Researcher: The target is a carboxypeptidase regulatory-like domain-containing protein from Pirellulaceae.

Target sequence: MNQTALRMSPSLFAVGCFALFTWIAGCNSNSAMSLVTGKVTMDGKPYANAQVRFVPETGRPSIGLTNEEGVYRLVYIRDTLGAAPGSYKVDITTVHQSTSDADGGKEPPEKIPPKYNTRTELTKTVEPGENVIDFELQSK

Starting minibinder: SVSRPRLYRRYRRELDLARALGASDEEVVALGREIFRKIRTRAGRIALLMAFLRAFDARSEEEALELLRYLRERGVPASEEEMLEAYRYYRRQ

This is the structural model for those sequences.
């Protein structure tokens, strides 16, 4: 049957402004986004299960997750791929699949050095069109 | 103590990542339902509900309770008491 959508209609007062919201809702243009793919390596080896986060000066980040070959593809939101052209700070962190609460939420130490995440030195520019952006990380 | 904030960051990361990779509302709920099934503590249950509040951008107590109804209809057995407690913590974020 039809998609079941959560009706988290918080803007109950927005019912009378249907034209504006219709226009805004219909203005999501995927043509503004440039595709971004790439590979992450650590000491020359593919690095799997890394979250690659492109943080713009303003607005929403784009995020990718590396596969077993170290390959990622950026997603902006839902089915919209890529990132808008511009400059980005990039952070790269390891994703752990621990969903238990038995450990009180304690996380394993991050293997990726802080210069690639909490104190990131990574900056990249996304150009219009298709982008291949690789990250060659070093463990020290 | 520190379990709820740490567990909130863990579950928030899980649901945020799913969203970033294109998960639908139904897929986010399904992921959260699987996580909820593994949770053994109240702190964990509250932390996951806070992550749901974030993933669905609940901005009021009324929206939190509406989200709870949506979650319960999809097999997440959270209580109203748990959601209201989660919302109190969440709004301070």
């Amino acid at each position: 049957m039809n998609q079941t959508a959560l009706r988290m209609s918080p803007s109950l007062f927005a019912v009378g402004c249907f034209a504006l919201f219709t226009w805004i809702a219909g203005c999501n243009s995927n043509s503004a986004m440039s595709l971004v793919t790439g590979k992450v390596t650590m000491d020359g080896k593919p690095y799997a299960n890394a979250q690659v986060r492109f943080v713009p000066e303003t607005g929403r980040p784009s995020i990718g997750l590396t596969n077993e070959e170290g390959v990622y593809r950026l997603v902006y939101i839902r089915d919209t791929l890529g990132a808008a052209p511009g400059s980005y700070k990039v952070d790269i962190t390891t994703v752990h699949q621990s969903t238990s609460d038995a450990d009180g939420g304690k996380e394993p130490p991050e293997k990726i050095p802080p210069k690639y995440n909490t104190r990131t030195e990574l900056t990249k520019t996304v150009e219009p069109g298709e982008n291949v952006i690789d990250f060659e990380l070093q463990s020290k | 103590s520190v379990s709820r904030p740490r567990l909130y960051r863990r579950y928030r990361r899980e649901l945020d990542l799913a969203r970033a990779l294109g998960a639908s509302d139904e897929e986010v709920v399904a992921l959260g339902r699987e996580i909820f099934r593994k949770i053994r503590t109240r702190a964990g249950r509250i932390a996951l509900l806070m992550a749901f509040l974030r993933a669905f951008d609940a901005r009021s107590e009324e929206e939190a309770l509406e989200l709870l109804r949506y979650l319960r209809e999809r097999g997440v057995p959270a209580s109203e008491e748990e959601m209201l407690e989660a919302y109190r913590y969440y709004r301070r974020q």

Modeller: All structures and binding effects here are computed, not measured.

Researcher: What is your verdict on the binder mutations Leu7Ser and Ala20Leu: help, hindrance or neither?

Modeller: A large predicted hindrance, with no reliable pose. In the starting design, our baseline, both sit on helix 1: Leu7 rests against target Asp101, Gly104 and Gly105, and Ala20 against target Ile63. Serine may leave a gap, or leucine may crowd position 20.

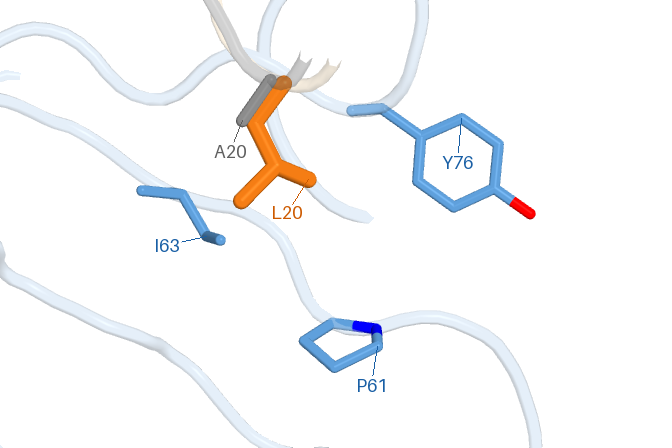
Ala20Leu near target Pro61, Ile63 and Tyr76, with the old side chain gray, the new one orange and target residues blue. Each close-up shows one of several predicted models, with close polar atoms joined by dashes; a bond that most other predictions lack is treated as absent in the text.

Researcher: Is Arg6Asp with Ala20Glu a downgrade from the baseline?

Modeller: Yes, a steep predicted downgrade, leaving the placement uncertain. Arg6 in helix 1 hydrogen-bonds to the target's Gly104 backbone, which aspartate cannot do with its charged side chain. Glutamate may also be uncomfortable beside the target's nonpolar Ile63.

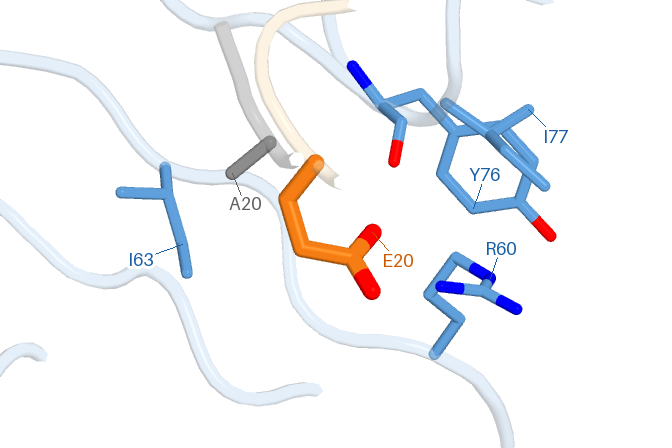
Ala20Glu near target Arg60, Ile63, Tyr76 and Ile77.

Researcher: Would Arg13Phe with Leu67Ile help or hurt?

Modeller: Hurt badly, the prediction says, and no dependable complex emerges. Phenylalanine cannot keep the salt bridge from Arg13, on helix 1, to target Glu107. That is the likelier cause, since Leu67 in helix 4 has no stable target contact.

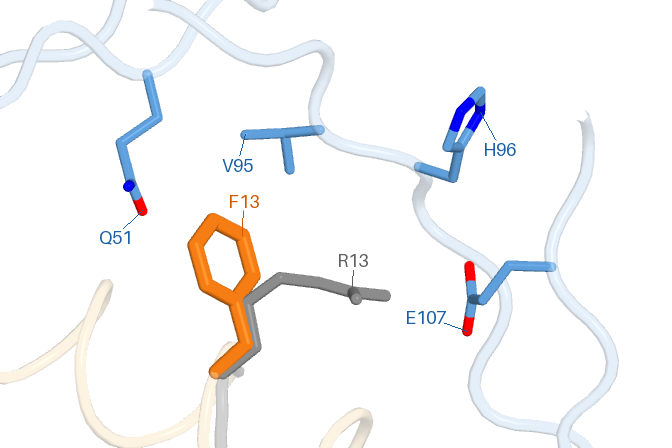
Arg13Phe near target Gln51, Val95, His96 and Glu107.

Researcher: Up, down or flat: binding after Tyr11Trp and Glu26Arg?

Modeller: Predicted down, with the pose in doubt. Tyr11 in helix 1 lies against target Thr99 and hydrogen-bonds to its backbone; tryptophan is bulkier and lacks the hydroxyl. Glu26 in helix 2 has no lasting contact, though its charge reversal could matter too.

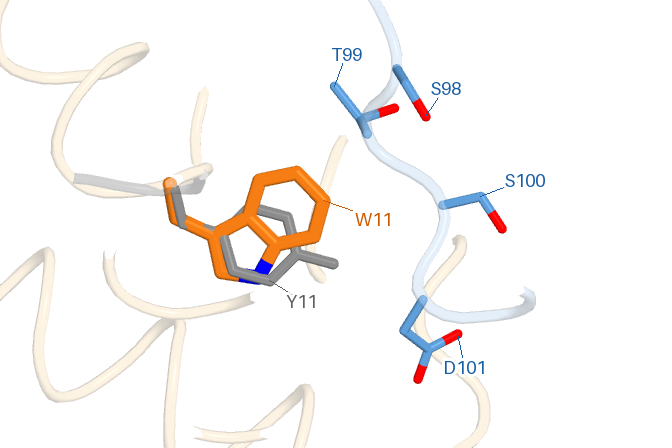
Tyr11Trp near target Ser98, Thr99, Ser100 and Asp101.

Researcher: Assess whether Arg13Asp with Leu21Ala damages binding.

Modeller: It does; predicted binding suffers. The salt bridge to target Glu107 goes, and Asp13 only grazes target Gln51. Ala21, on helix 1, hardly reaches target Leu65, where leucine packed. The binder shifts, gaining contacts with target Ile63, Gly64 and Arg78 but loosening around Gly104 and Lys106, apparently a poor trade.

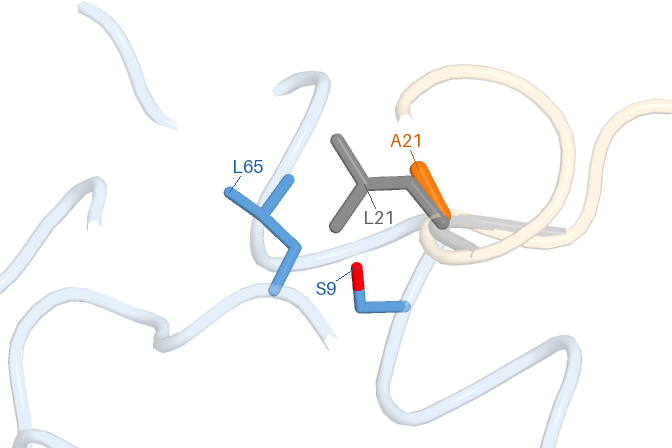
Leu21Ala near target Ser9 and Leu65.

Researcher: How does binding shift, if at all, with Glu14Met and Lys38Asp?

Modeller: It shifts sharply upward in the prediction, and this mutant becomes the baseline. Both original residues only brush the target. Met14 in helix 1 now packs against target Gln97 and Ser98, while Asp38 in helix 2 nestles against target Thr99 and hydrogen-bonds to it. Binder Tyr11 moves its hydrogen bond from the target's Thr99 backbone to that of Ser100. A flexible nonpolar chain and a short acceptor seem to suit this loop, though their contributions cannot be separated.

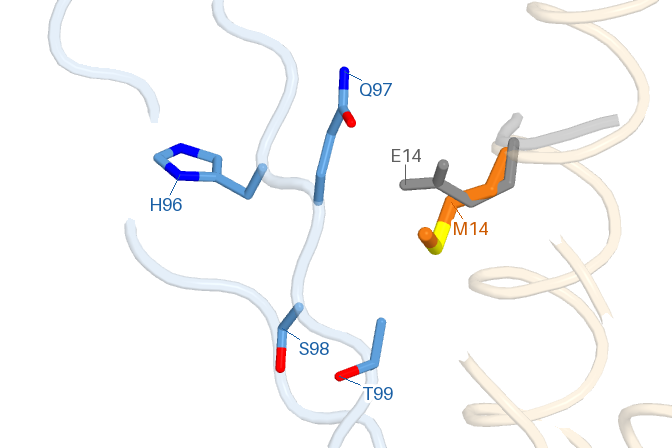
Glu14Met near target His96, Gln97, Ser98 and Thr99.

Researcher: Are Leu7Asp and Glu34Asn a help, a hindrance or neither?

Modeller: A major predicted hindrance, without a trustworthy pose. Aspartate replaces leucine's packing with a negative charge beside target Asp101, which probably repels it. Glu34 in helix 2 has no regular contact to lose.

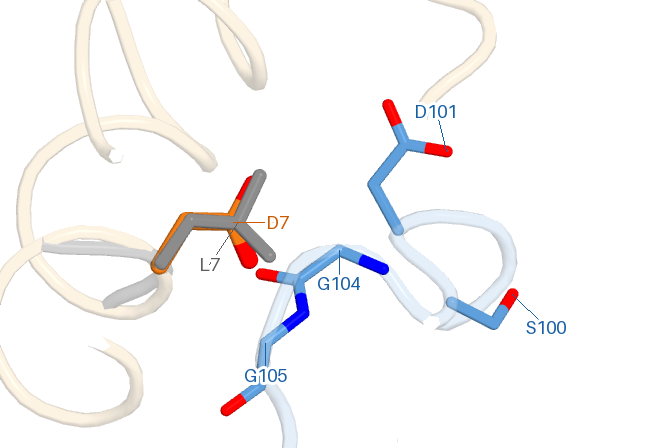
Leu7Asp near target Ser100, Asp101, Gly104 and Gly105.

Researcher: Should I consider Arg10Phe with Phe56Tyr a downgrade?

Modeller: Yes, a severe one in the model, which cannot settle on a pose. From helix 1, Arg10 hydrogen-bonds to the target's Ser100 and Lys106 backbones and pairs with its Asp103. Phenylalanine offers neither charge nor side-chain donors. Phe56 in helix 3 touches target Met1 and Gln3, so tyrosine there may also contribute.

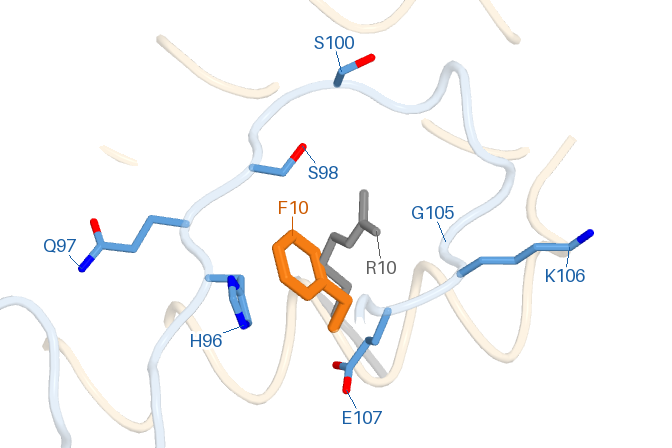
Arg10Phe near target His96, Ser100, Lys106 and Glu107.

Researcher: Do Glu34Arg and Phe56Met help or hurt?

Modeller: Neither, really; predicted binding is about level, so the baseline stays. Arg34 just skims target Thr99, and binder Tyr11 regains its hydrogen bond to that residue's backbone. Met56 gives up the contacts with target Met1 and Gln3, suggesting they matter little.

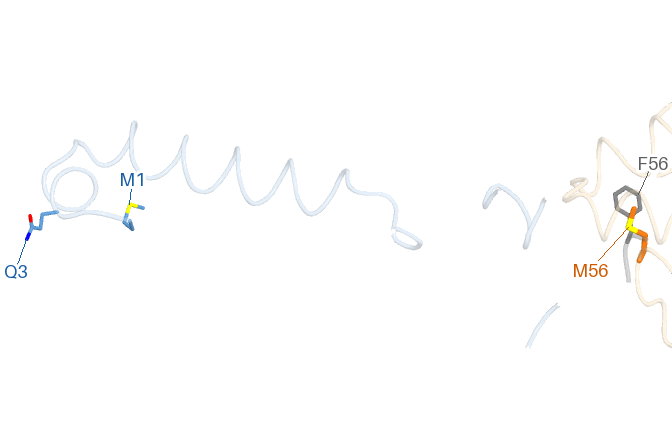
Phe56Met near target Met1 and Gln3.

Researcher: Up, down or flat after Phe56His and Glu63Ile?

Modeller: Predicted up, and both mutations join the baseline. His56 also lets go of the target's N-terminus, and binder position 63, in helix 4, has no consistent target contact before or after. The contacts do not explain this gain.

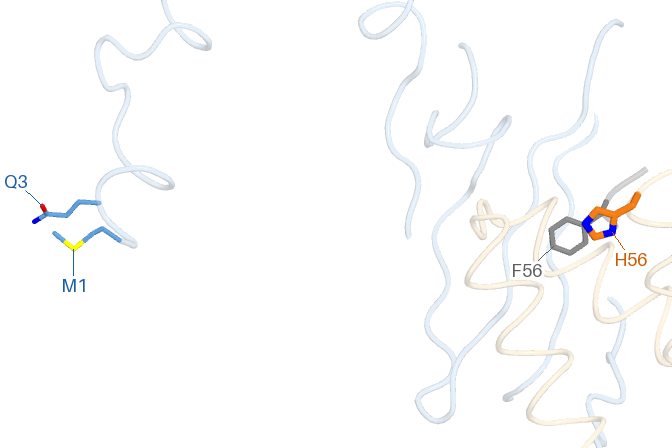
Phe56His near target Met1 and Gln3.

Researcher: Does Asp38His with Thr41Arg damage binding?

Modeller: It does; modelled binding suffers heavily and the pose becomes unreliable. Asp38 hydrogen-bonds to target Thr99, while Thr41, in the loop after helix 2, holds target Asp101 through both backbone and side chain. The larger replacements may not fit, even though arginine complements aspartate's charge.

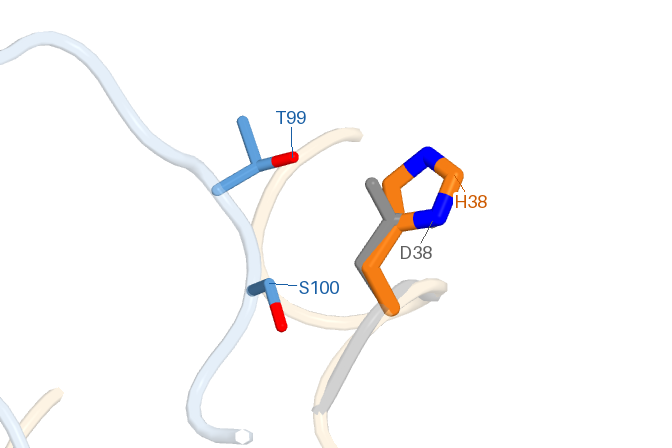
Asp38His near target Thr99 and Ser100.

Researcher: Which way does binding move with Met14Asn and Asp16Asn?

Modeller: Downward, as predicted. Asn14 trades methionine's packing against target Gln97 and Ser98 for a hydrogen bond to the Ser98 backbone, and binder Leu17 loses target Leu65. Position 16 in helix 1 makes no sustained contact either way. I infer that packing serves position 14 better than a polar bond.

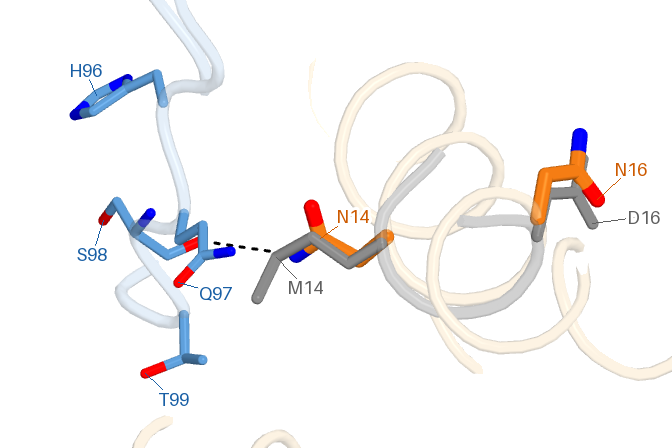
Met14Asn and Asp16Asn with target His96, Gln97, Ser98 and Thr99.

Researcher: Your verdict on Arg6Ala with Arg40Val?

Modeller: A predicted hindrance. Ala6 still touches target Gly105 but loses Lys106 and the hydrogen bond to Gly104, although binder Ser3 gains a backbone bond there. Binder Arg13 also loses its bond to target His96. Val40, in the loop, keeps its backbone bond to target Asp101, so the shortening at position 6 looks more responsible.

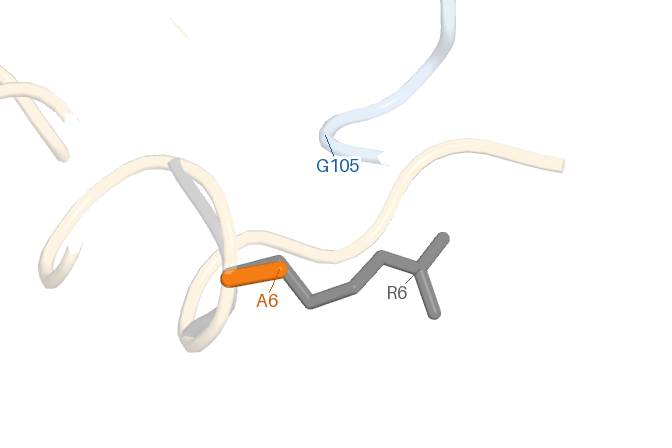
Arg6Ala near target Gly105.

Researcher: Is Leu17Met with Gly44Ala a downgrade?

Modeller: Yes, a predicted downgrade. Leu17 in helix 1 packs against target Leu65 and Val95, whereas methionine lies against the polar Gln51 instead. Ala44 in helix 3 meets target Asp101 more fully than glycine does, but that apparently cannot replace the hydrophobic contact.

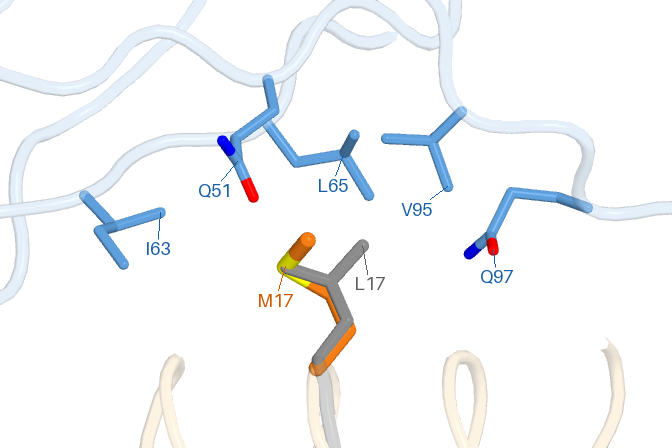
Leu17Met near target Gln51, Leu65 and Val95.

Researcher: Would Arg10Lys with Leu17Phe help or hurt?

Modeller: Hurt, according to the model. Lys10 keeps target Asp103 and Ser100 and adds Ser98, but loses the baseline's links to His96, Lys106 and Glu107. Phe17 retains target Leu65 and Val95 and adds Gln51. Charge alone seems insufficient at position 10, where arginine's branched tip reaches more partners, though phenylalanine could share the blame.

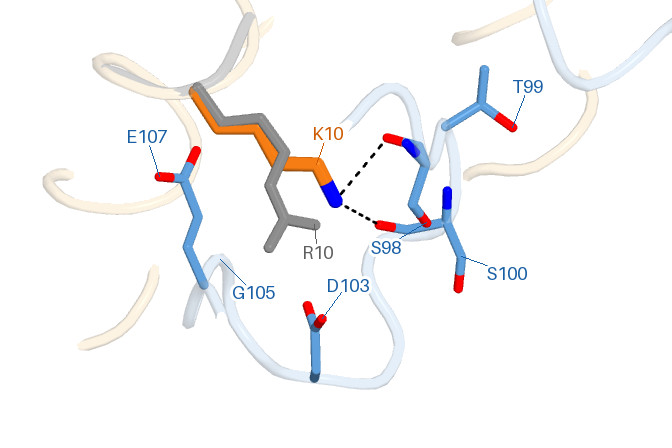
Arg10Lys near target Ser98, Ser100, Asp103 and Glu107.

Researcher: Arg10Tyr with Leu17Gln: up, down or flat?

Modeller: Far down in the prediction, with no convincing pose. Tyrosine cannot form salt bridges with target Asp103 and Glu107, and glutamine brings a polar amide to the target's nonpolar Leu65 and Val95. Either could be enough.

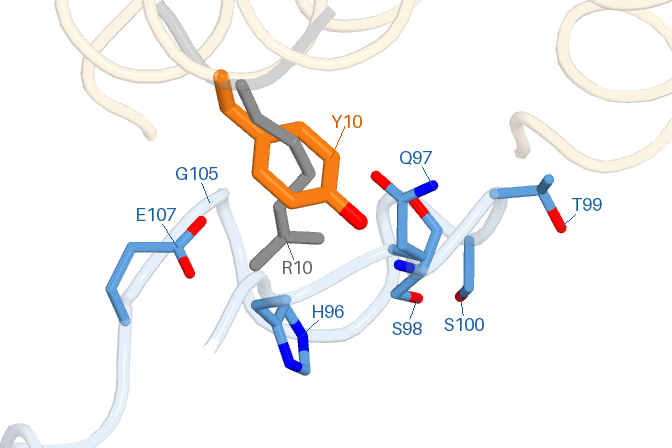
Arg10Tyr near target His96, Ser100, Gly105 and Glu107.

Researcher: Assess whether Leu21Gly with Arg40Met harms binding.

Modeller: It does; predicted binding falls steeply and the placement is unclear. Leu21 covers the target's strand at Ile63, Gly64 and Leu65. Glycine removes that cover and may weaken the helix. Methionine could in principle keep position 40's backbone bond, so I suspect the glycine more.

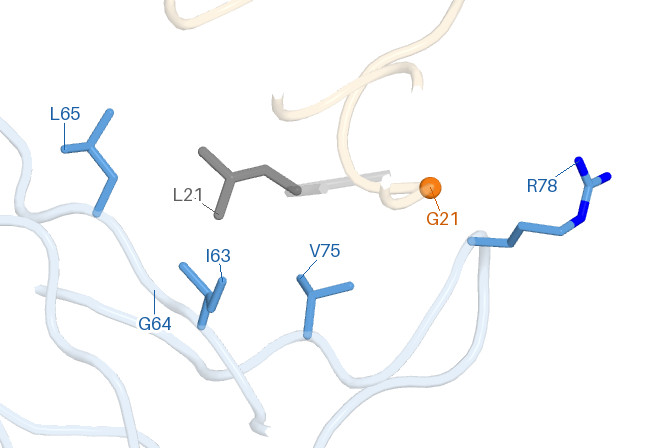
Leu21Gly near target Ile63, Gly64 and Leu65.

Researcher: How does binding respond to Arg6Tyr and Arg40Lys?

Modeller: It is predicted to drop a long way, with no secure pose. Lysine preserves the charge at position 40, while a rigid tyrosine may fail to follow target Gly104 to Lys106 as Arg6 does. Still, every mutant at position 40 also changes another site, so its role remains open.

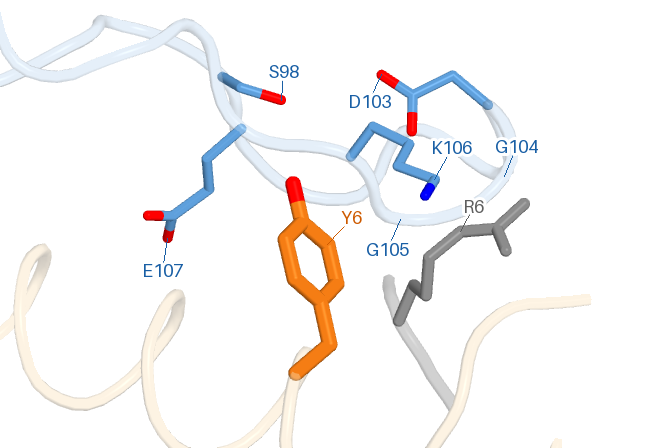
Arg6Tyr near target Gly104, Gly105 and Lys106.

Researcher: Are Leu21Tyr and Asp38Leu a help, a hindrance or neither?

Modeller: A strong predicted hindrance, and the pose is unresolved. Tyrosine may be too large for leucine's place against target Ile63 to Leu65, and leucine at position 38 cannot make aspartate's hydrogen bond to target Thr99.

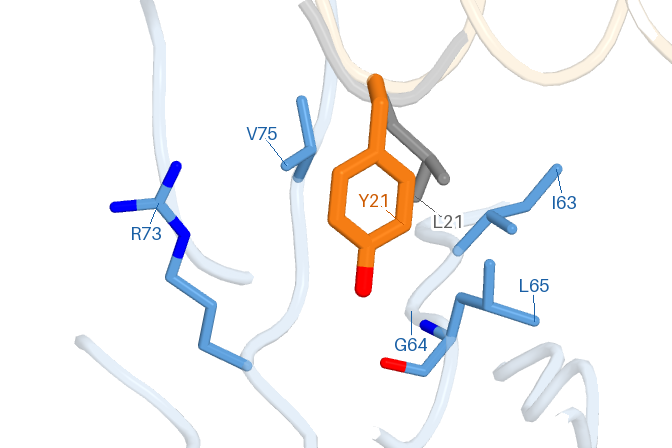
Leu21Tyr near target Ile63, Gly64 and Leu65.

Researcher: Which design is best overall?

Modeller: The one carrying Glu14Met, Lys38Asp, Phe56His and Glu63Ile. It is predicted to bind far better than the start, with a confidently modelled interface.

Final sequence: SVSRPRLYRRYRRMLDLARALGASDEEVVALGREIFRDIRTRAGRIALLMAFLRAHDARSEEIALELLRYLRERGVPASEEEMLEAYRYYRRQ

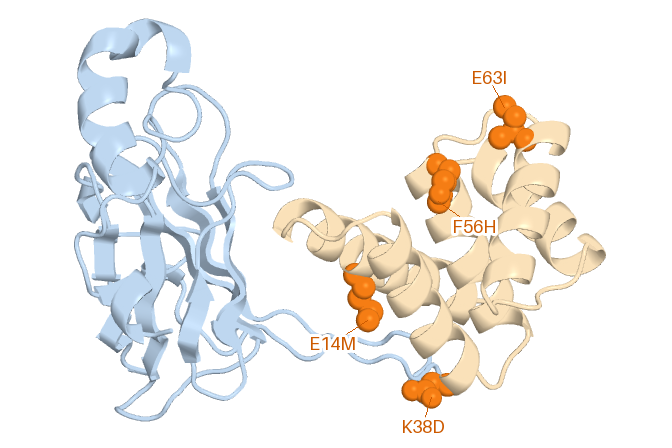
The final complex, with the target pale blue, the binder pale orange and side chains that differ from the start as orange spheres.

Researcher: What does this target want from a binder?

Modeller: The predictions favor a binder that grips the target's loop from Val95 to Glu107. Binder Arg10 and Arg13 supply positive charge for its acidic residues and, with Arg6, hydrogen bonds to its backbone. Leu7 and Met14 provide nonpolar packing along it. A short acceptor, Asp38, suits target Thr99, while Thr41 and the backbone of position 40 hold target Asp101. Further along helix 1, medium-sized hydrophobic Leu17 and Leu21 cover target Val95 and Ile63 to Leu65.

The predictions argue against aromatic or shorter replacements for those arginines, polar residues at 7, 14 and 17, shrinking or enlarging Leu21, and bulk at 38 and 41. Contact with the target's N-terminus appears dispensable. Because the mutations come in pairs, each single-position preference remains an inference.